# Design review: a nanobody against a Paenibacillus metal-sensitive transcriptional regulator

The target is a metal-sensitive transcriptional regulator from Paenibacillus.

Target sequence: MEQAPIVARLRIIEGQIRGIVKLVEQDHNCSQILHQISAVRAASEQVGFIILENHLRKCLLNKTWQEHGDEQIHQLVSMWKNFSKM

Starting nanobody, numbered sequentially along the chain: EVQLVESGGGLVQAGESLRLSCAASGSDFRYALWGWYRQPPGKQREGVAAIFSPSVIVYAESVKGRFAISKANAKNTVYLQMNSLRPEDTAVYYCKVIDDTYTYWGQGTQVTVSS

A model of the two together, with the target as the first chain:
């Protein structure tokens, strides 16, 4: 199940976000809240890398990539470019 | 105006290593997909390895653990380190670079692995 590791990571992020909500509701300091937001950004980036790697692996093994899959790959490159510039 | 210059191919014996290089000029390919493909004698061209970054790399199952792809953005160059070569790795190896608009192919370099 190639999607299970992604979902597990997203579930952890979901819990982290719920924790941030509690910190905001409890009027915790800005520095503590921003550090937790930074952790969520980093965790989300790792999920993005895994998703891109999975798509690239499928494209590498697909005969369409080898002959006629370039439109799909151009879009993947565009997504990579946008994601890596964040 | 874009040029891909491949090098490093040759004739080697089984178990030996080769390192292929593909240097691009005429554009900055920092965000491009770089890949190596090969065409064995009498067979269809097949993907070998591809790289976006050190964090996003894929390999064909037949080369995992033996081949390593890397790139140097400052040199606009991709490499393929091929270790523990086997006769079935004999093929013309092609560099491919894909940006968000165009696809570029190298001319190919012959790799021959004798038993």

All structures and binding effects described here are computed predictions, with no experimental measurement behind them.

## Trial 1: Tyr59Ile

Tyr59Ile is predicted to be neutral, so the starting design remains the reference. Either side chain at this CDR2 position only grazes target Leu60, which suggests there is little to gain or lose.

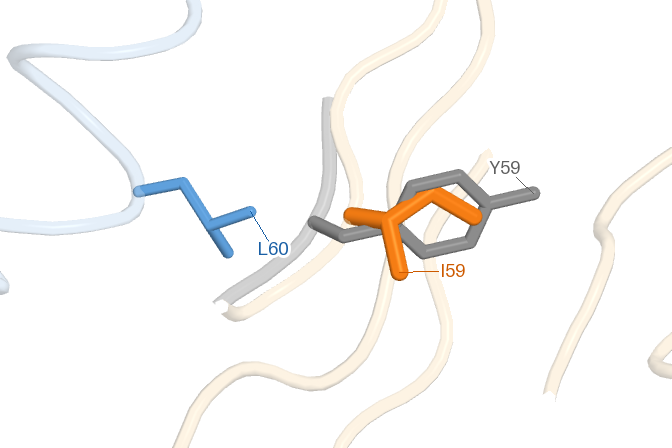
Tyr59Ile beside target Leu60, with the old side chain in gray, the new one in orange and the target in blue. Only one of the repeated predictions is pictured each time, with dashes for its possible hydrogen bonds; a bond that most other predictions lack is treated as absent in the text.

## Trial 2: Asp100Ile/Thr101Gln/Thr103Arg

With Asp100Ile/Thr101Gln/Thr103Arg in CDR3, predicted binding is weaker. In the reference, binder Asp100 forms a salt bridge with target Lys81, binder Thr103 hydrogen-bonds to target Asp70 and His74, and binder Thr101 is peripheral. The variant cannot be placed reliably, so disruption of these polar contacts is only a plausible cause.

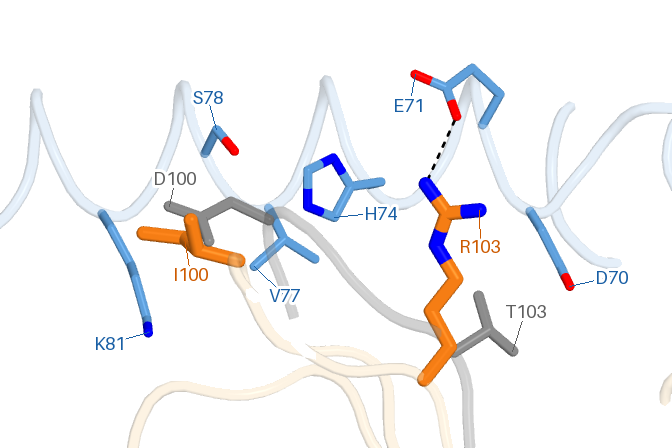
Asp100Ile and Thr103Arg near target Asp70, His74, Ser78 and Lys81.

## Trial 3: Ala32Leu/Ser53Leu/Asp100Phe

Ala32Leu/Ser53Leu/Asp100Phe scores below the reference. Originally, binder Ala32 skims target Val77, binder Ser53 rests against target Trp80, and binder Asp100 pairs with target Lys81. Larger hydrophobic groups may crowd these sites, and phenylalanine cannot form a salt bridge, but the modelled complex is too uncertain to show the cause.

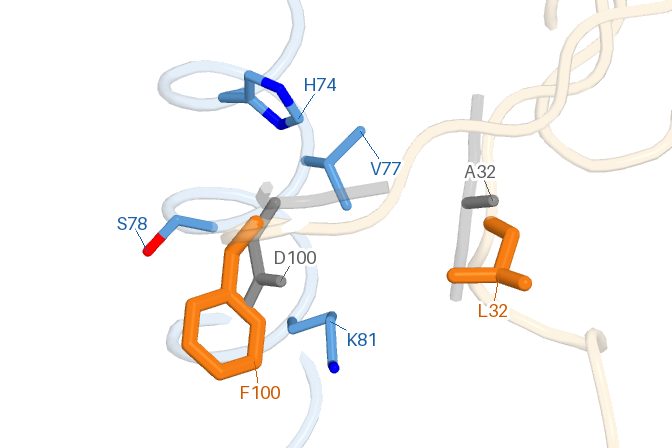
Asp100Phe and Ala32Leu with target His74, Val77, Ser78 and Lys81.

## Trial 4: Phe52Glu/Asp99Ser

Phe52Glu/Asp99Ser is expected to reduce affinity. Phe52 in CDR2 covers a hydrophobic patch of target Leu56, Leu76, Val77 and Trp80. Glutamate reaches target Leu52 and hydrogen-bonds to Trp80 but gives up the rest of the patch, while binder residue 99 loses its backbone hydrogen bond to target His74. Either loss could matter.

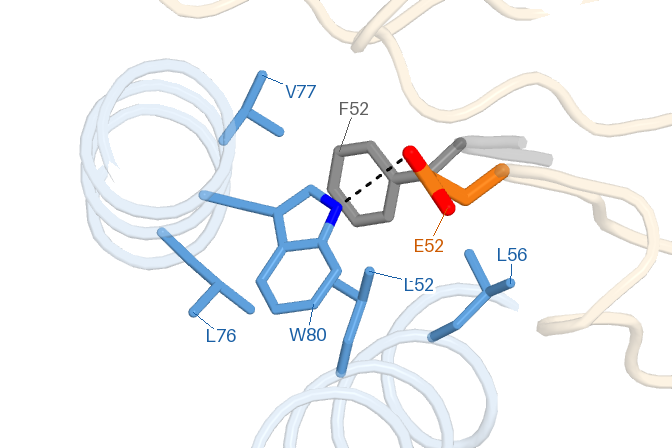
Phe52Glu among target Leu52, Leu56, Leu76, Val77 and Trp80.

## Trial 5: Ser55Thr/Val56Leu/Thr103Ser

Ser55Thr/Val56Leu/Thr103Ser is predicted to be beneficial and becomes the reference. Both CDR2 residues leave target Phe49. Binder Thr55 now hydrogen-bonds to target Glu53 and makes a backbone hydrogen bond with Arg57, while binder Leu56 lies against target Leu56, Arg57 and Leu60. In CDR3, Ser103 retains the hydrogen bonds to target Asp70 and His74.

Framework Tyr37 also gains a hydrogen bond to the backbone of target Trp65. A better seating of CDR2 may explain the gain, though no single mutation can be credited.

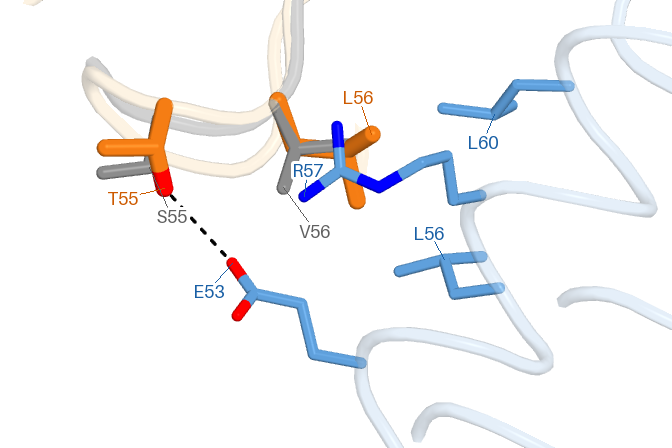
Val56Leu and Ser55Thr with target Glu53, Leu56, Arg57 and Leu60, the old binder superimposed on the new pose.

## Trial 6: Ile98Glu

The Ile98Glu variant is predicted to bind worse. Ile98 in CDR3 sits against target Ile73 and His74. Glutamate still touches Ile73 but brings its negative charge close to target Asp70, so repulsion and reduced nonpolar contact are the likely costs.

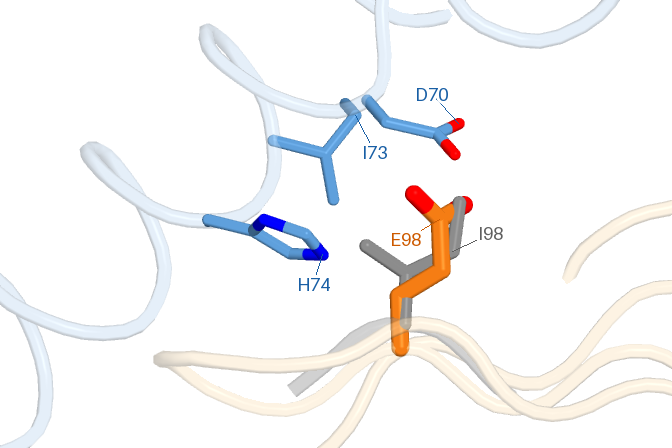
Ile98Glu beside target Asp70, Ile73 and His74.

## Trial 7: Asp100Leu/Ser103Asp

Asp100Leu/Ser103Asp scores far below the reference. Leucine removes the charge that pairs with target Lys81, and aspartate puts an acid where serine hydrogen-bonds to target Asp70 and His74. Losing an attraction while adding a repulsion could account for the drop, although no dependable structure emerges to confirm it.

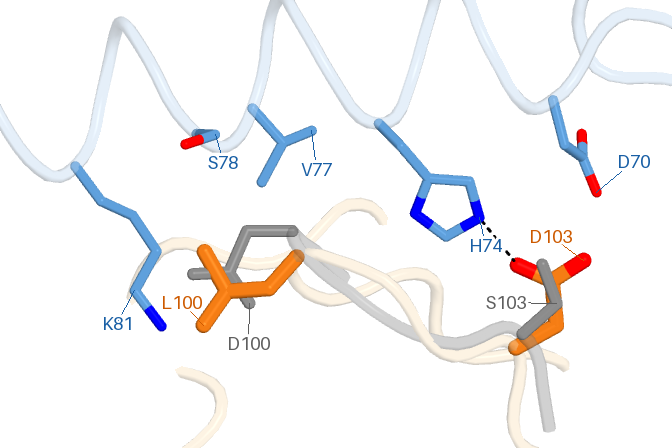
Asp100Leu and Ser103Asp near target Asp70, His74, Val77 and Lys81.

## Trial 8: Leu33Ser/Thr55Lys

Leu33Ser/Thr55Lys is predicted to be deleterious. Leu33 in CDR1 contacts target Leu60 and Ile73, whereas the small, polar serine only brushes Ile73 and Val77. Binder Lys55 finds no lasting partner in place of threonine's bonds to target Glu53 and Arg57. The hydrogen bond from binder Tyr37 to target Trp65 also disappears, so several losses probably add up.

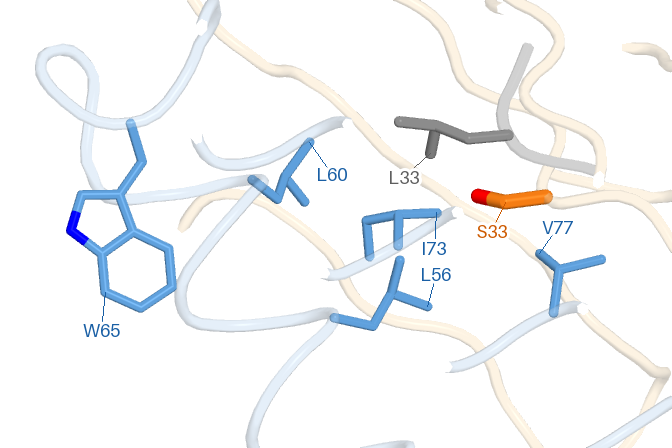
Leu33Ser facing target Leu60, Trp65, Ile73 and Val77.

## Trial 9: Lys96Asn/Ile98Thr

Predicted binding is weaker for Lys96Asn/Ile98Thr. Asparagine loses the salt bridge between CDR3 and target Asp70, and threonine keeps contact with target Ile73 but not His74. The nanobody shifts, gaining hydrophobic contacts through its Leu33 and Phe52 while losing hydrogen bonds to target Trp65 and Glu53. The original pair may therefore help hold its orientation.

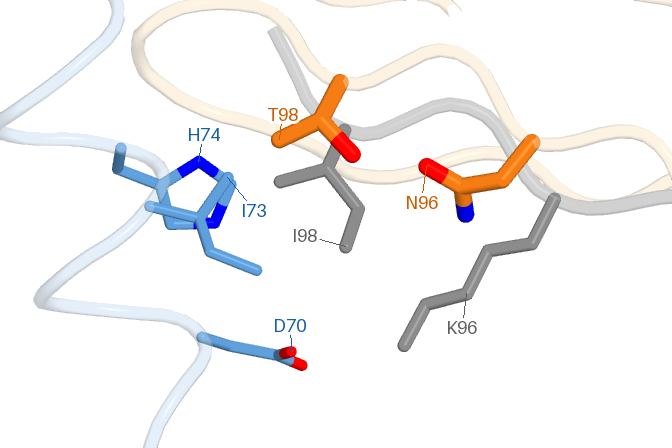
Ile98Thr and Lys96Asn with target Asp70, Ile73 and His74.

## Trial 10: Arg30Asp

Arg30Asp scores about level with the reference and is not retained. Neither residue at this CDR1 position engages the target consistently, which probably explains why a charge reversal is tolerated. Binder Tyr31 gains a hydrogen bond to target Ser84 without evident benefit.

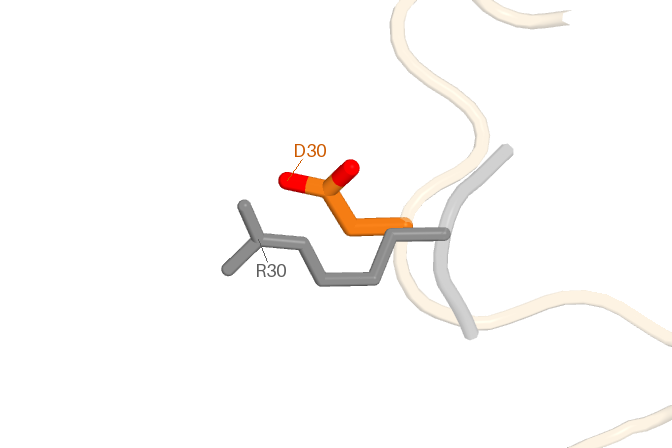
Arg30Asp, with no target residue near enough to be drawn.

## Trial 11: Ser53His/Asp100Ala

Ser53His/Asp100Ala is expected to leave affinity about the same, and the reference stands. Histidine reaches target Trp80, where serine only skims target Glu53. Alanine stays against target Val77 and Ser78 but loses the salt bridge to Lys81. Either that bridge is dispensable or the new histidine contact offsets its loss.

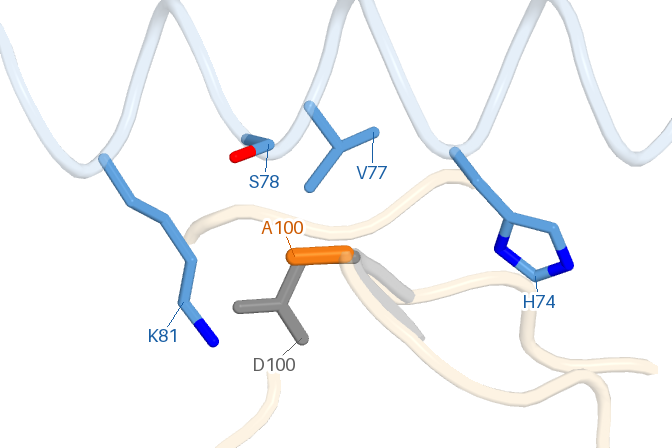
Asp100Ala beside target His74, Val77, Ser78 and Lys81.

## Trial 12: Leu33Asp/Phe52Gly/Tyr102Leu

Leu33Asp/Phe52Gly/Tyr102Leu is predicted to be strongly deleterious. In the reference, binder Leu33 and Phe52 together cover target Leu56, Leu60, Ile73 and Trp80, while binder Tyr102 hardly reaches target His74. The variant has no trustworthy placement, but charging one hydrophobic side chain and deleting another probably undermines the core of the interface.

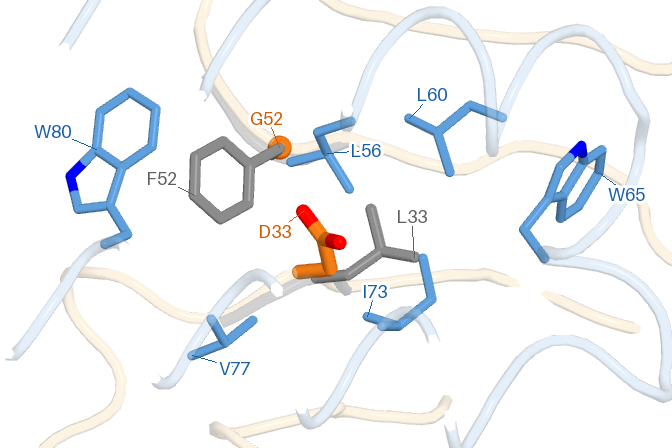
Leu33Asp and Phe52Gly overlaid on the earlier design's pose, with target Leu56, Leu60, Ile73 and Trp80.

## Trial 13: Val58Asp/Asp99Thr

Val58Asp/Asp99Thr is expected to enhance affinity and is carried forward as the reference. Asp58 in CDR2 preserves valine's contacts with target Leu60 and Trp65, adding a salt bridge to Lys63 and a hydrogen bond to Trp65. Binder Thr99 keeps the backbone hydrogen bond to target His74. The added polar pairing is the likelier source of the gain, but neither mutation is tested alone.

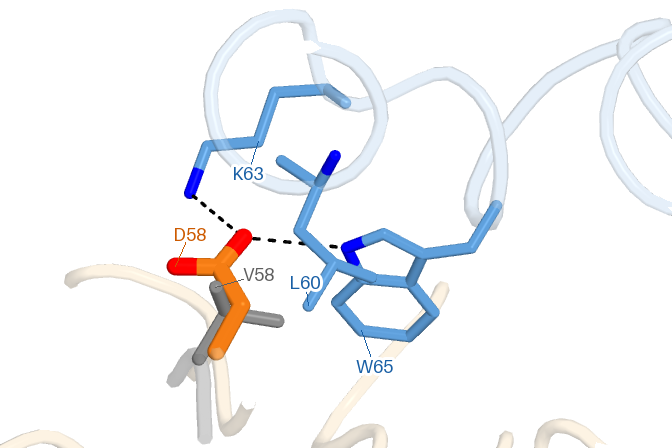
Val58Asp with target Leu60, Lys63 and Trp65.

## Trial 14: Leu56Met/Thr99Asp/Ser103Met

Leu56Met/Thr99Asp/Ser103Met is predicted to bind worse. Binder Met56 touches the same target residues as leucine, and binder Asp99 keeps the backbone bond. Binder Met103, however, loses serine's hydrogen bonds to target Asp70 and His74. That loss may be responsible, along with framework Lys64 coming close to the like charge of target Lys63.

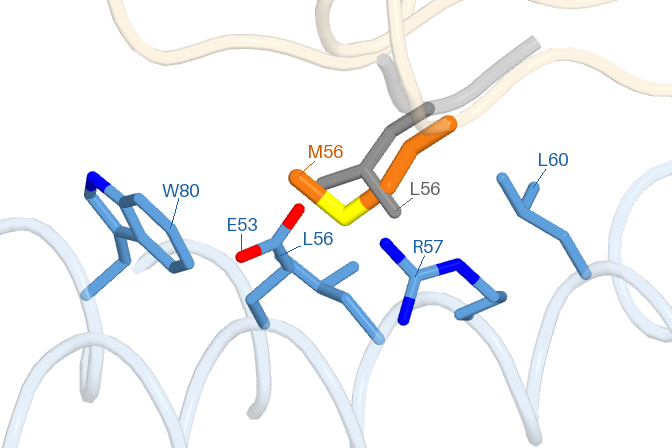
Binder Leu56Met against target Glu53, Leu56, Arg57 and Trp80.

## Trial 15: Leu33Tyr/Ile98Val/Thr99Ser

Predicted binding is essentially unchanged by Leu33Tyr/Ile98Val/Thr99Ser, so the reference is kept. Tyrosine trades target Leu60 for Trp65 while holding Ile73. Valine still meets target Ile73 and His74 and also touches Asp70, and serine preserves the backbone bond to His74. These sites seem to accept substitutions that maintain the kind of contact.

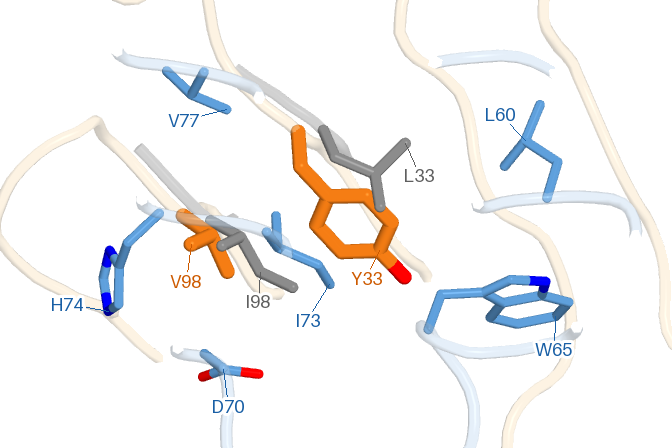
Ile98Val and Leu33Tyr among target Leu60, Trp65, Asp70, Ile73 and His74.

## Trial 16: Ser53Thr

Ser53Thr scores above the reference and replaces it. Ser53 in CDR2 has no persistent target contact at this stage, whereas threonine rests on target Trp80, plausibly helped by its extra methyl group. Binder Phe52 also gains contact with target Cys59 and Leu60. The gains appear to outweigh losses elsewhere, including the hydrogen bond from binder Thr55 to target Glu53.

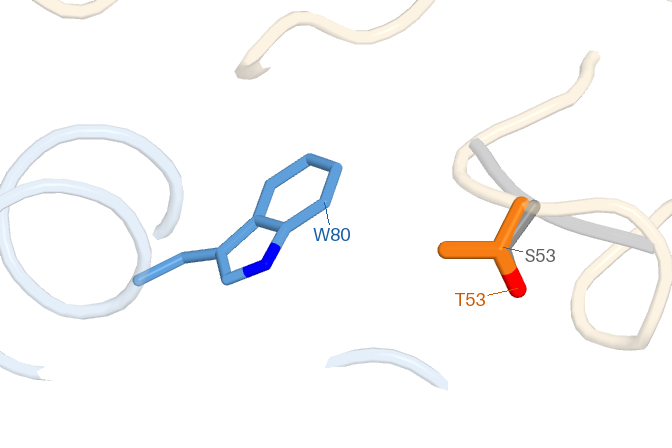
Ser53Thr beside target Trp80.

## The resulting design

The best design carries Ser53Thr/Ser55Thr/Val56Leu/Val58Asp/Asp99Thr/Thr103Ser, from trials 5, 13 and 16. It is predicted to bind far better than the starting nanobody, with moderate confidence in the modelled interface.

Final sequence: EVQLVESGGGLVQAGESLRLSCAASGSDFRYALWGWYRQPPGKQREGVAAIFTPTLIDYAESVKGRFAISKANAKNTVYLQMNSLRPEDTAVYYCKVITDTYSYWGQGTQVTVSS

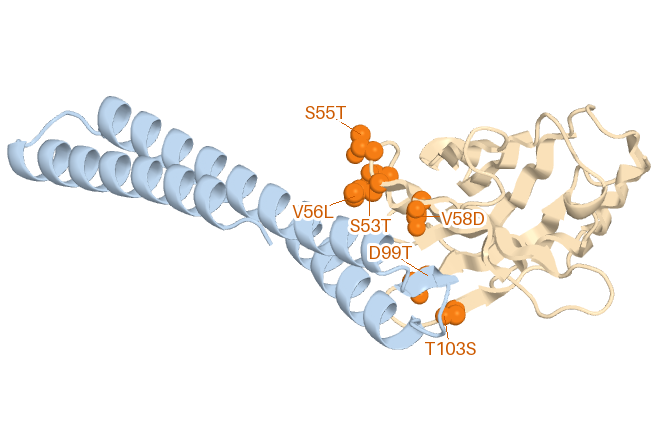
The whole final complex, with the target in pale blue, the binder in pale orange and side chains that differ from the start as orange spheres.

## What this target wants from a binder

The predictions favor hydrophobic coverage of a mostly helical surface that includes target Leu56, Leu60, Trp65, Ile73 and Trp80. On the binder, this means phenylalanine at 52, leucine at 56, leucine or tyrosine at 33, and isoleucine or valine at 98. Binder Tyr31 and Thr53 add contact with target Trp80, while binder Tyr37 and Ala50 meet target Trp65.

Around this core, the favored designs match the target's polar groups. Binder Asp58 pairs with target Lys63, binder Lys96 pairs with target Asp70, and a small hydroxyl side chain at binder 103 hydrogen-bonds to the same aspartate. Binder position 99 bonds to target His74 through the backbone and appears less selective. Binder Asp100 pairs with target Lys81, although alanine is tolerated alongside Ser53His.

The predictions disfavor an acid near target Asp70, most clearly at binder 98. Variants also fare worse when they strip hydrophobic bulk from binder 33 or 52, replace Lys96, remove the hydroxyl at 103, or put a large hydrophobic residue at 100. Those changes appear only in combinations, so their individual costs remain uncertain.